The target is the Gp6-like head-tail connector protein from Bacilli.

Target sequence: MAFEINIIDRVRTRIPEIGSDLIYELETTALDRIKLRLGLTEFPIELNSIAVEVICAMYNRSFREGVKTEGVDTFSITFVDDILKEYETEFSRYLAIKEKQANTNRGVLRFL

Starting minibinder sequence: HDEEEGLSPSGRNSVRALRAVADDPQLLGILISAYLANPQRYSPRVRKVAEKYQKKKKAMIKAAAQ

Folding the sequences together gives this model.
């Protein structure tokens, strides 16, 4: 069972002024987009720290490129996907570790 | 103010989140696009509220460009 306490509490520590309704919706969006990107049905605890970073970036709008007003029809979810691109190496590493763990677990049975 | 009546707890939360960022077009855009893209998570009533805020967002962006 994964506990959400660490994500929400960690975001509130970094952004104390954030409202409860907003933090819940930003968390929902961030976790959904990460699961979609990685093909996951459940959000793994190993990615909690990345989720915290993504939520904070969504709230702060990532200062990297400054505030830009895009066309109304395309702005926003594309921005979240752009944030996720910065974590592609970490996501790939996570997936590789999980594949290796699955192979190791299958090998354990041969030593009985 | 009655946009929340009859909504589930999650639906009320979704509407309140839109109100909390109503004057911030970037955060508003994130929530609106998430709500409209996911009809399995967000009810038709919640998505209709998001469409109302989409019009408000467009008006804010137009005013800022002038």
């Amino acid at each position: 069972m994964a506990f959400e306490i660490n994500i929400i509490d960690r975001v509130r520590t970094r952004i104390p002024e954030i409202g409860s309704d907003l933090i819940y919706e930003l968390e929902t969006t961030a976790l959904d987009r990460i699961k979609l990107r990685l093909g996951l049905t459940e959000f793994p605890i190993e990615l909690n720290s990345i989720a915290v970073e993504v939520i904070c970036a969504m709230y702060n709008r990532s200062f990297r490129e400054g505030v830009k007003t895009e066309g109304v029809d395309t702005f926003s979810i594309t921005f979240v996907d752009d944030i996720l691109k910065e974590y592609e190496t970490e996501f790939s590493r996570y997936l590789a570790i999980k594949e290796k763990q699955a192979n190791t677990n299958r090998g354990v049975l041969r030593f009985l | 103010h009655d946009e929340e009546e009859g909504l589930s707890p999650s639906g009320r939360n979704s509407v309140r989140a839109l109100r909390a960022v109503a004057d911030d077009p970037q955060l508003l855009g994130i929530l609106i696009s998430a709500y409209l893209a996911n009809p399995q998570r967000y009810s038709p009533r919640v998505r209709k509220v998001a469409e109302k805020y989409q019009k408000k967002k467009k008006a804010m962006i137009k005013a800022a460009a002038q």

All structures and binding outcomes here are computed predictions, with no experiment behind them.

The first mutant carries L31->E in the binder's second helix, where the leucine lightly brushes target L22, E25 and L26. This variant is one to drop, predicted to bind far worse than the starting sequence. It has no reliable bound pose, probably because a carboxylate is poorly suited to a spot beside two leucines and another acid.

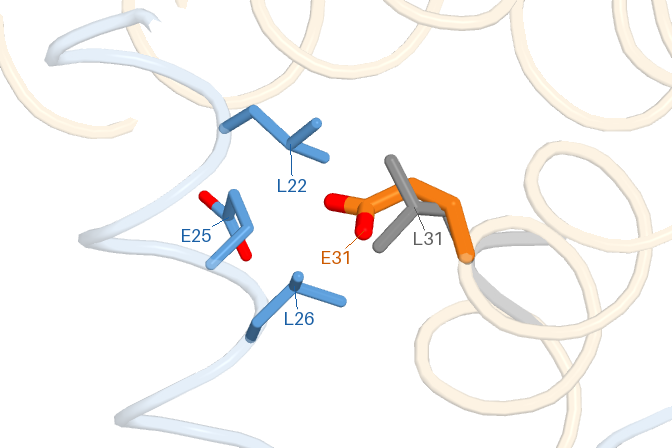
L31->E is laid onto the earlier pose near target L22, E25 and L26, with the old side chain gray, the new one orange and target residues blue. These views use one predicted model apiece and draw its polar contacts as dashes; a bond that most other predictions lack is treated as absent in the text.

Q26->I replaces a glutamine early in the second helix that rests against target F75. Predicted binding goes down sharply relative to the parent sequence, meaning the best design so far. The mutant cannot be placed on the target with confidence. Isoleucine is ordinarily a reasonable neighbour for an aromatic ring, so the contacts do not explain this result.

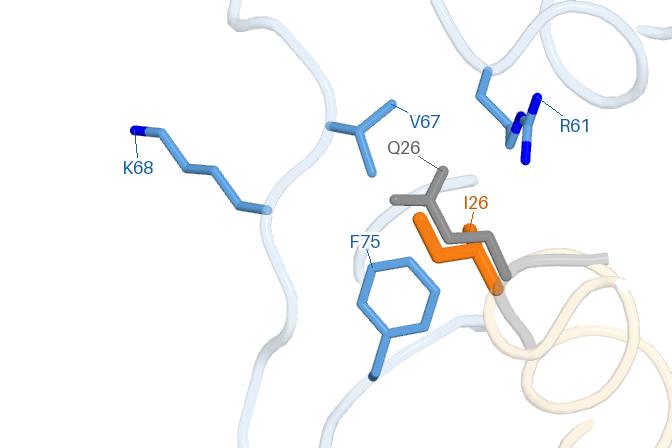
Q26->I is overlaid on the earlier pose with target R61, V67, K68 and F75.

S14->I changes a first-helix serine that hydrogen-bonds to target E25. The prediction flags it as probably much looser than the parent sequence, and no convincing complex emerges. Isoleucine has no hydroxyl to offer the carboxylate, and its branched bulk may also crowd the site.

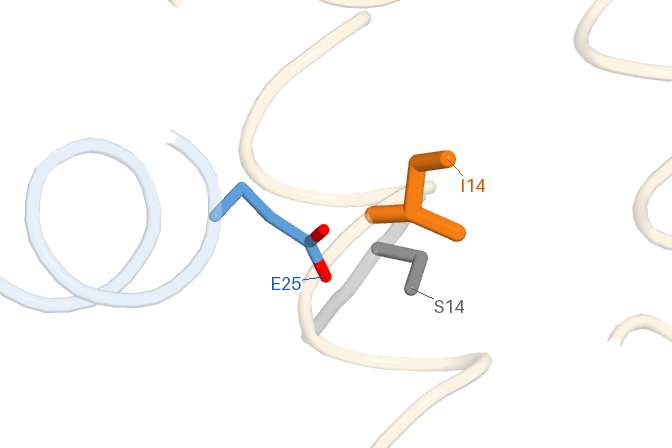
S14->I is shown on the earlier pose beside target E25.

R41->Y alters a binder loop arginine that lies against target T28 and forms a salt bridge with target D32. Introduced into the parent sequence, it produces a large loss in predicted binding and leaves the pose uncertain. Tyrosine is large and can hydrogen-bond, but it lacks the positive charge that probably makes arginine a good partner for the aspartate.

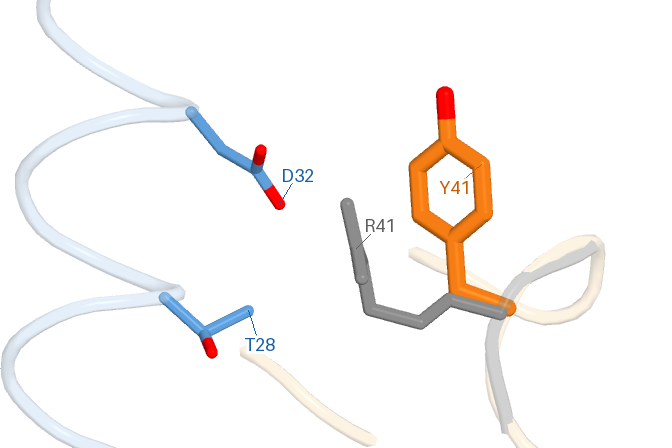
R41->Y is laid onto the earlier pose next to target T28 and D32.

R41->P puts proline in place of the same arginine, the partner of target T28 and D32. Modelled binding, given this replacement, drops steeply, again without a dependable pose. Proline cannot form the salt bridge, and its ring restricts the backbone, which may further disturb the loop.

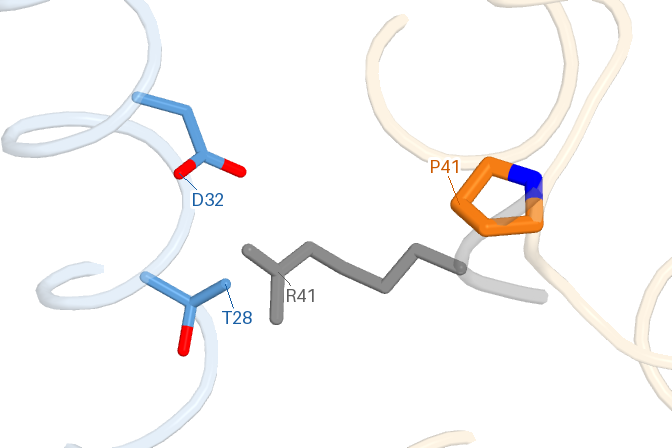
R41->P is overlaid on the earlier pose with target T28 and D32.

N13->R + Q54->K changes a first-helix asparagine that touches target D21 and Y24, along with a third-helix glutamine that has no consistent target contact. This variant is a keeper, predicted to bind better, and becomes the parent sequence. Binder R13 retains the asparagine's neighbours, while binder K54 now reaches target D73. Both replacements bring positive charge near an aspartate, a plausible source of the gain, but neither can be credited separately.

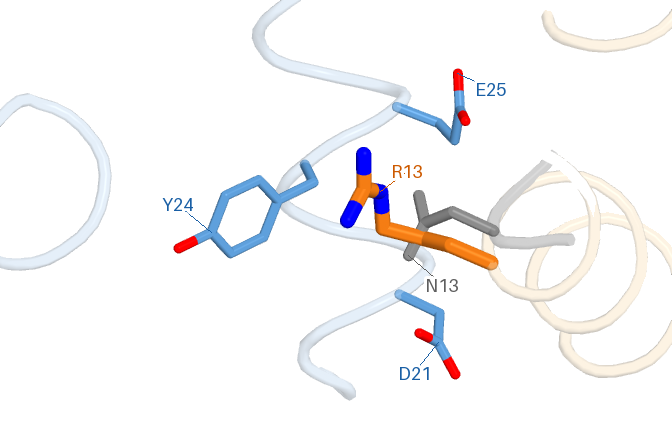
N13->R is shown with target D21, Y24 and E25.

R16->D reverses the charge of a first-helix residue that leans on target D21. What happens to predicted binding is that it falls a long way, and no trustworthy pose remains. The likely cause is that a favourable pairing of opposite charges becomes repulsion between aspartates.

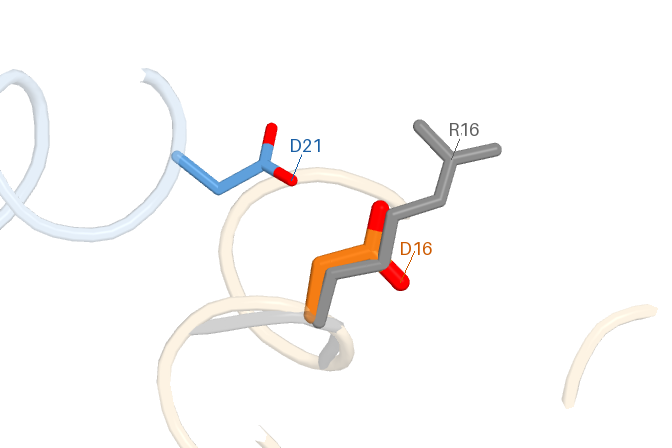
R16->D is laid onto the earlier pose beside target D21.

A17->E lengthens the next residue along, an alanine nestled against target D21 and E25. It is flagged as probably far looser than the parent sequence, with no well-defined complex predicted. Glutamate would push both extra bulk and negative charge toward these acids, and either could be responsible.

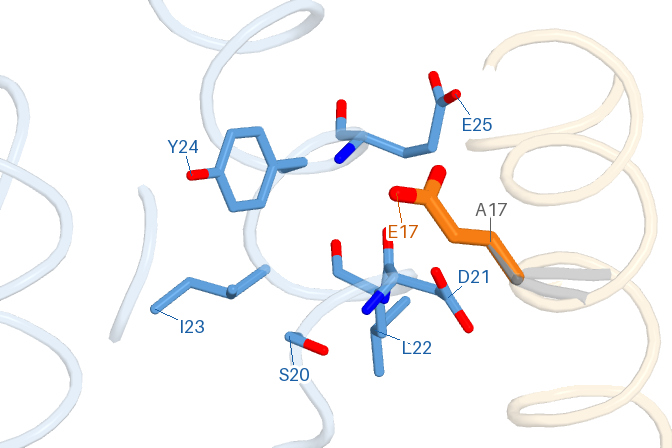
A17->E is overlaid on the earlier pose with target residues S20 through E25.

D24->N changes an aspartate in the loop between the binder's first two helices, where it makes no persistent contact with the target. Introduced into the parent sequence, it produces a gain in predicted binding and is carried forward. Binder N24 hydrogen-bonds to target S62, binder Q26 and L27 settle against that same serine, and binder K54 forms a salt bridge with target D73. Asparagine is about the size of aspartate but is neutral and can donate hydrogen bonds, which may let the loop sit closer to this acidic target.

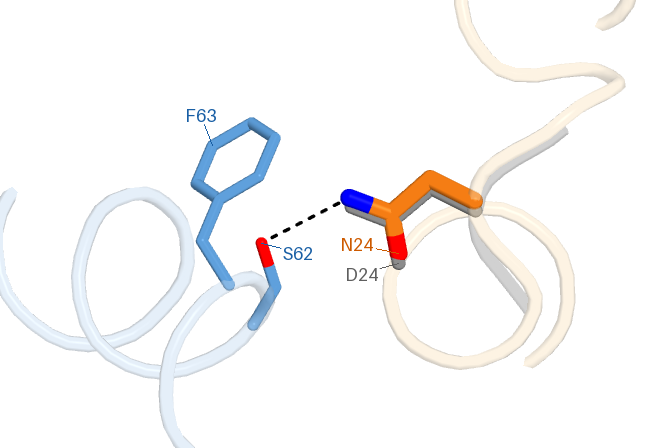
D24->N is shown with target S62 and F63.

P25->A + R41->M replaces a second-helix proline that grazes target V67 and the loop arginine that meets target T28 and D32. Computed binding, given this pair, drops heavily. Binder A25 only skims target S76, while binder M41 still lies against target T28 but forms no salt bridge. The missing charge is a likely cause, although losing the proline may contribute too.

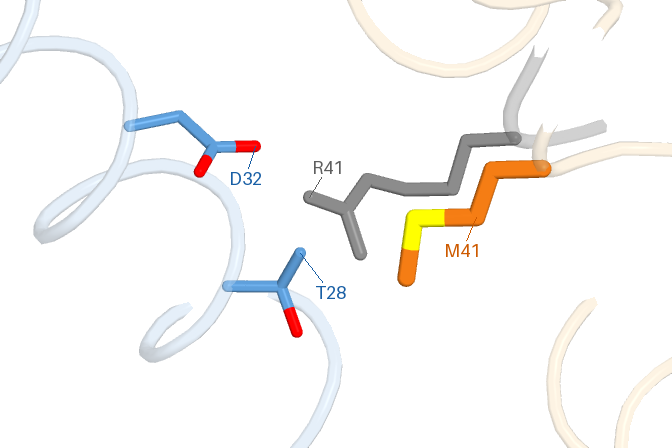
R41->M is shown beside target T28 and D32.

S14->I + K57->L replaces the serine bonded to target E25 and a third-helix lysine resting on target V72. This variant is a drop, expected to bind far worse. Binder I14 hardly reaches target E25, and binder L57 has no stable partner. Binder I30 and I61 pick up target T29 and F75 respectively, but binder Y35 leaves target E25 and binder R41 leaves target T28 and D32. Since S14->I was damaging alone in the starting sequence, it may account for much of this loss.

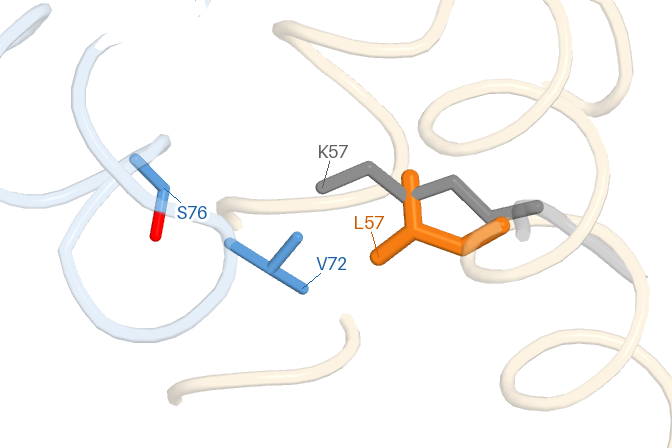
K57->L is shown with target V72 and S76.

I30->H + Y42->K changes a second-helix isoleucine seated against target M58, F79 and V80, plus a loop tyrosine that hydrogen-bonds to target E25. Predicted binding goes down greatly, and the mutant finds no credible pose. Histidine is probably too polar for that hydrophobic patch, and lysine may not reproduce the tyrosine's bonding geometry, but their effects cannot be separated.

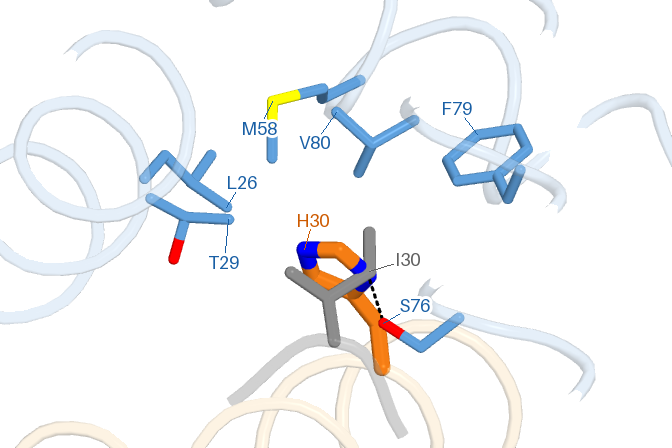
I30->H is shown among target L26, T29, M58, S76, F79 and V80.

Q26->I is now made in the current parent sequence, where the glutamine touches target S62 and F75. The prediction flags it as probably tighter, and the replacement is kept. Binder I26 contacts target S62, E65, F75 and F79, with a backbone hydrogen bond to target S76, and binder I61 gains contact with target V72. The same replacement was strongly unfavourable before the binder had R13, N24 and K54. Those residues may position the helix so that isoleucine can reach the aromatic rings, a reminder that a replacement's value depends on the sequence around it.

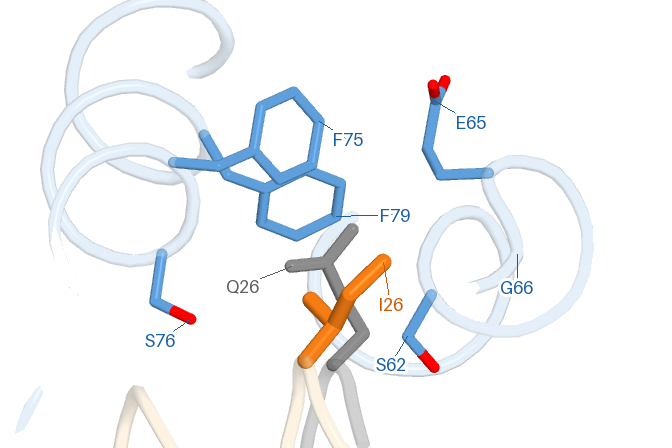
Q26->I is shown with target S62, E65, G66, F75, S76 and F79.

I26->Y + I30->Q replaces both binder isoleucines that touch target F79, the first also lying against target S62, E65 and F75, the second against target M58 and V80. Introduced into the parent sequence, the pair produces a large predicted loss. Binder Y26 adds target G66 but gives up F79 and the bond to S76. Binder Q30 keeps target F79, hydrogen-bonds to the backbone of target M58 and makes a backbone hydrogen bond to target S76, but loses V80. The bond from binder N24 to target S62 also disappears. The new polar contacts apparently cannot make up for snug hydrophobic packing.

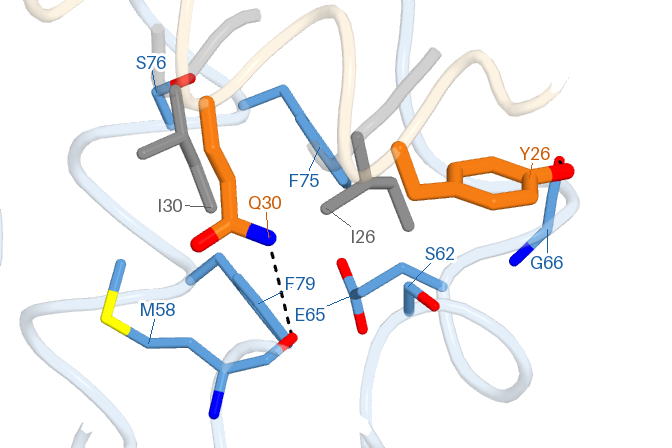
I26->Y + I30->Q is shown with target M58, S62, E65, G66, F75, S76 and F79.

N24->S + R41->T shortens two binder loop residues. The asparagine hydrogen-bonds to target S62, and the arginine engages target T28 and D32 while sitting near the like charge of target K35. Modelled binding, given these replacements, drops a long way. Binder S24 scarcely reaches target S62, and binder T41 holds no lasting contact. Both side chains seem too short for their former partners, though their shares of the loss are unknown.

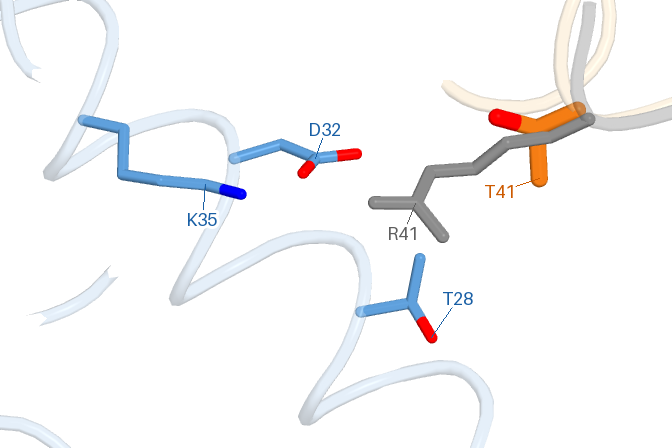
R41->T is shown with target T28, D32 and K35.

K57->L alone replaces the third-helix lysine, which in this parent sequence forms a salt bridge with target D73. This variant is one to drop, predicted to bind worse. Binder L57 rests on target V72 instead. Binder G29 gains a backbone hydrogen bond to target S76, and binder I30 and L31 meet target T29 and L22 respectively. However, binder Y35 and Y42 lose target E25, and binder R41 loses target T28. Removing the charge pair may let the binder shift at the expense of distant contacts.

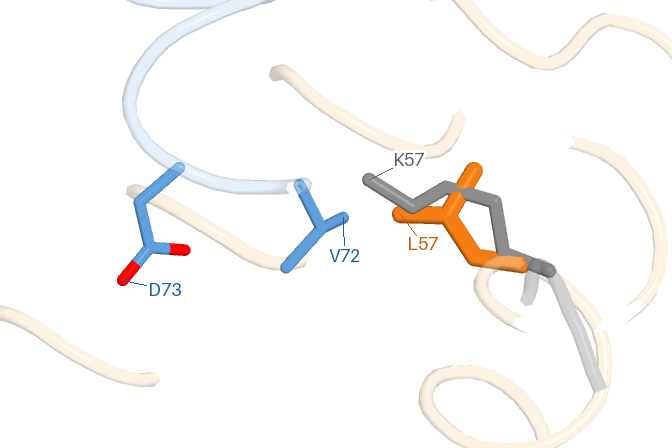
K57->L is shown beside target V72 and D73.

R41->F puts an aromatic ring in place of the loop arginine that contacts target T28 and D32 near K35. What happens to predicted binding is that it goes down sharply. Binder F41 finds no steady partner, and binder Y42 loses its hydrogen bond to target E25, although binder Y35 gains one and binder I30 reaches target T29. As with the other replacements here, the salt bridge appears to be worth more than any relief from the nearby lysine's repulsion.

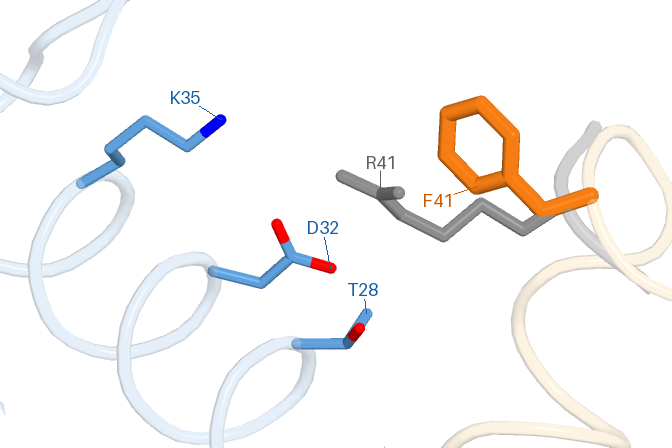
R41->F is shown with target T28, D32 and K35.

The best design of the series carries N13->R + D24->N + Q26->I + Q54->K. It is predicted to bind far better than the starting sequence, with a confidently modelled interface.

Final sequence: HDEEEGLSPSGRRSVRALRAVADNPILLGILISAYLANPQRYSPRVRKVAEKYKKKKKAMIKAAAQ

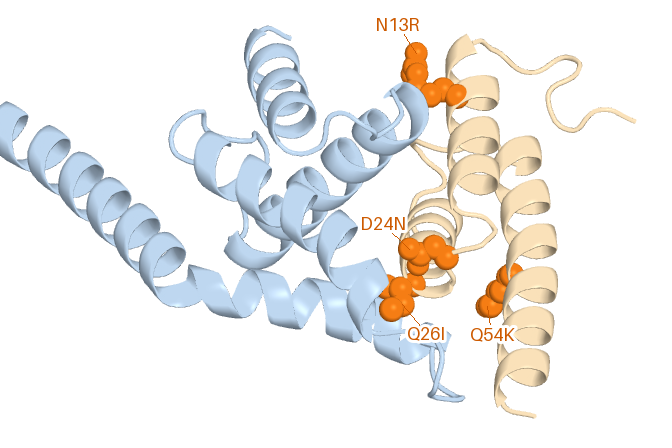
The whole final complex is shown with the target pale blue, the binder pale orange and the side chains that differ from the start as orange spheres.

The predictions favor a binder that combines hydrophobic packing with well-placed polar and positive groups. On the second helix, they favor aliphatic side chains: binder I26 against target F75 and F79, binder L27 against target L26 and Y59, and binder I30 against target M58, F79 and V80. Isoleucine at binder position 26 helps only in the background that includes R13, K54 and the neutral N24, which hydrogen-bonds to target S62.

Around that patch, the target's acids call for complementary partners. The predictions favor binder R13 and R16 beside target D21, a small A17 next to them, and the hydroxyls of binder S14 and Y42 bonded to target E25. They also favor salt bridges from binder R41 to target D32 and from binder K57 to target D73. Binder R13 and K54 are supported only as a pair, and K54 has no steady contact in the final complex.

The changes to avoid, by these predictions, are acids at binder positions 16, 17 and 31, a bulky hydrophobic residue at 14, leucine at 57, probably polar residues at 30, and giving up the arginine at 41.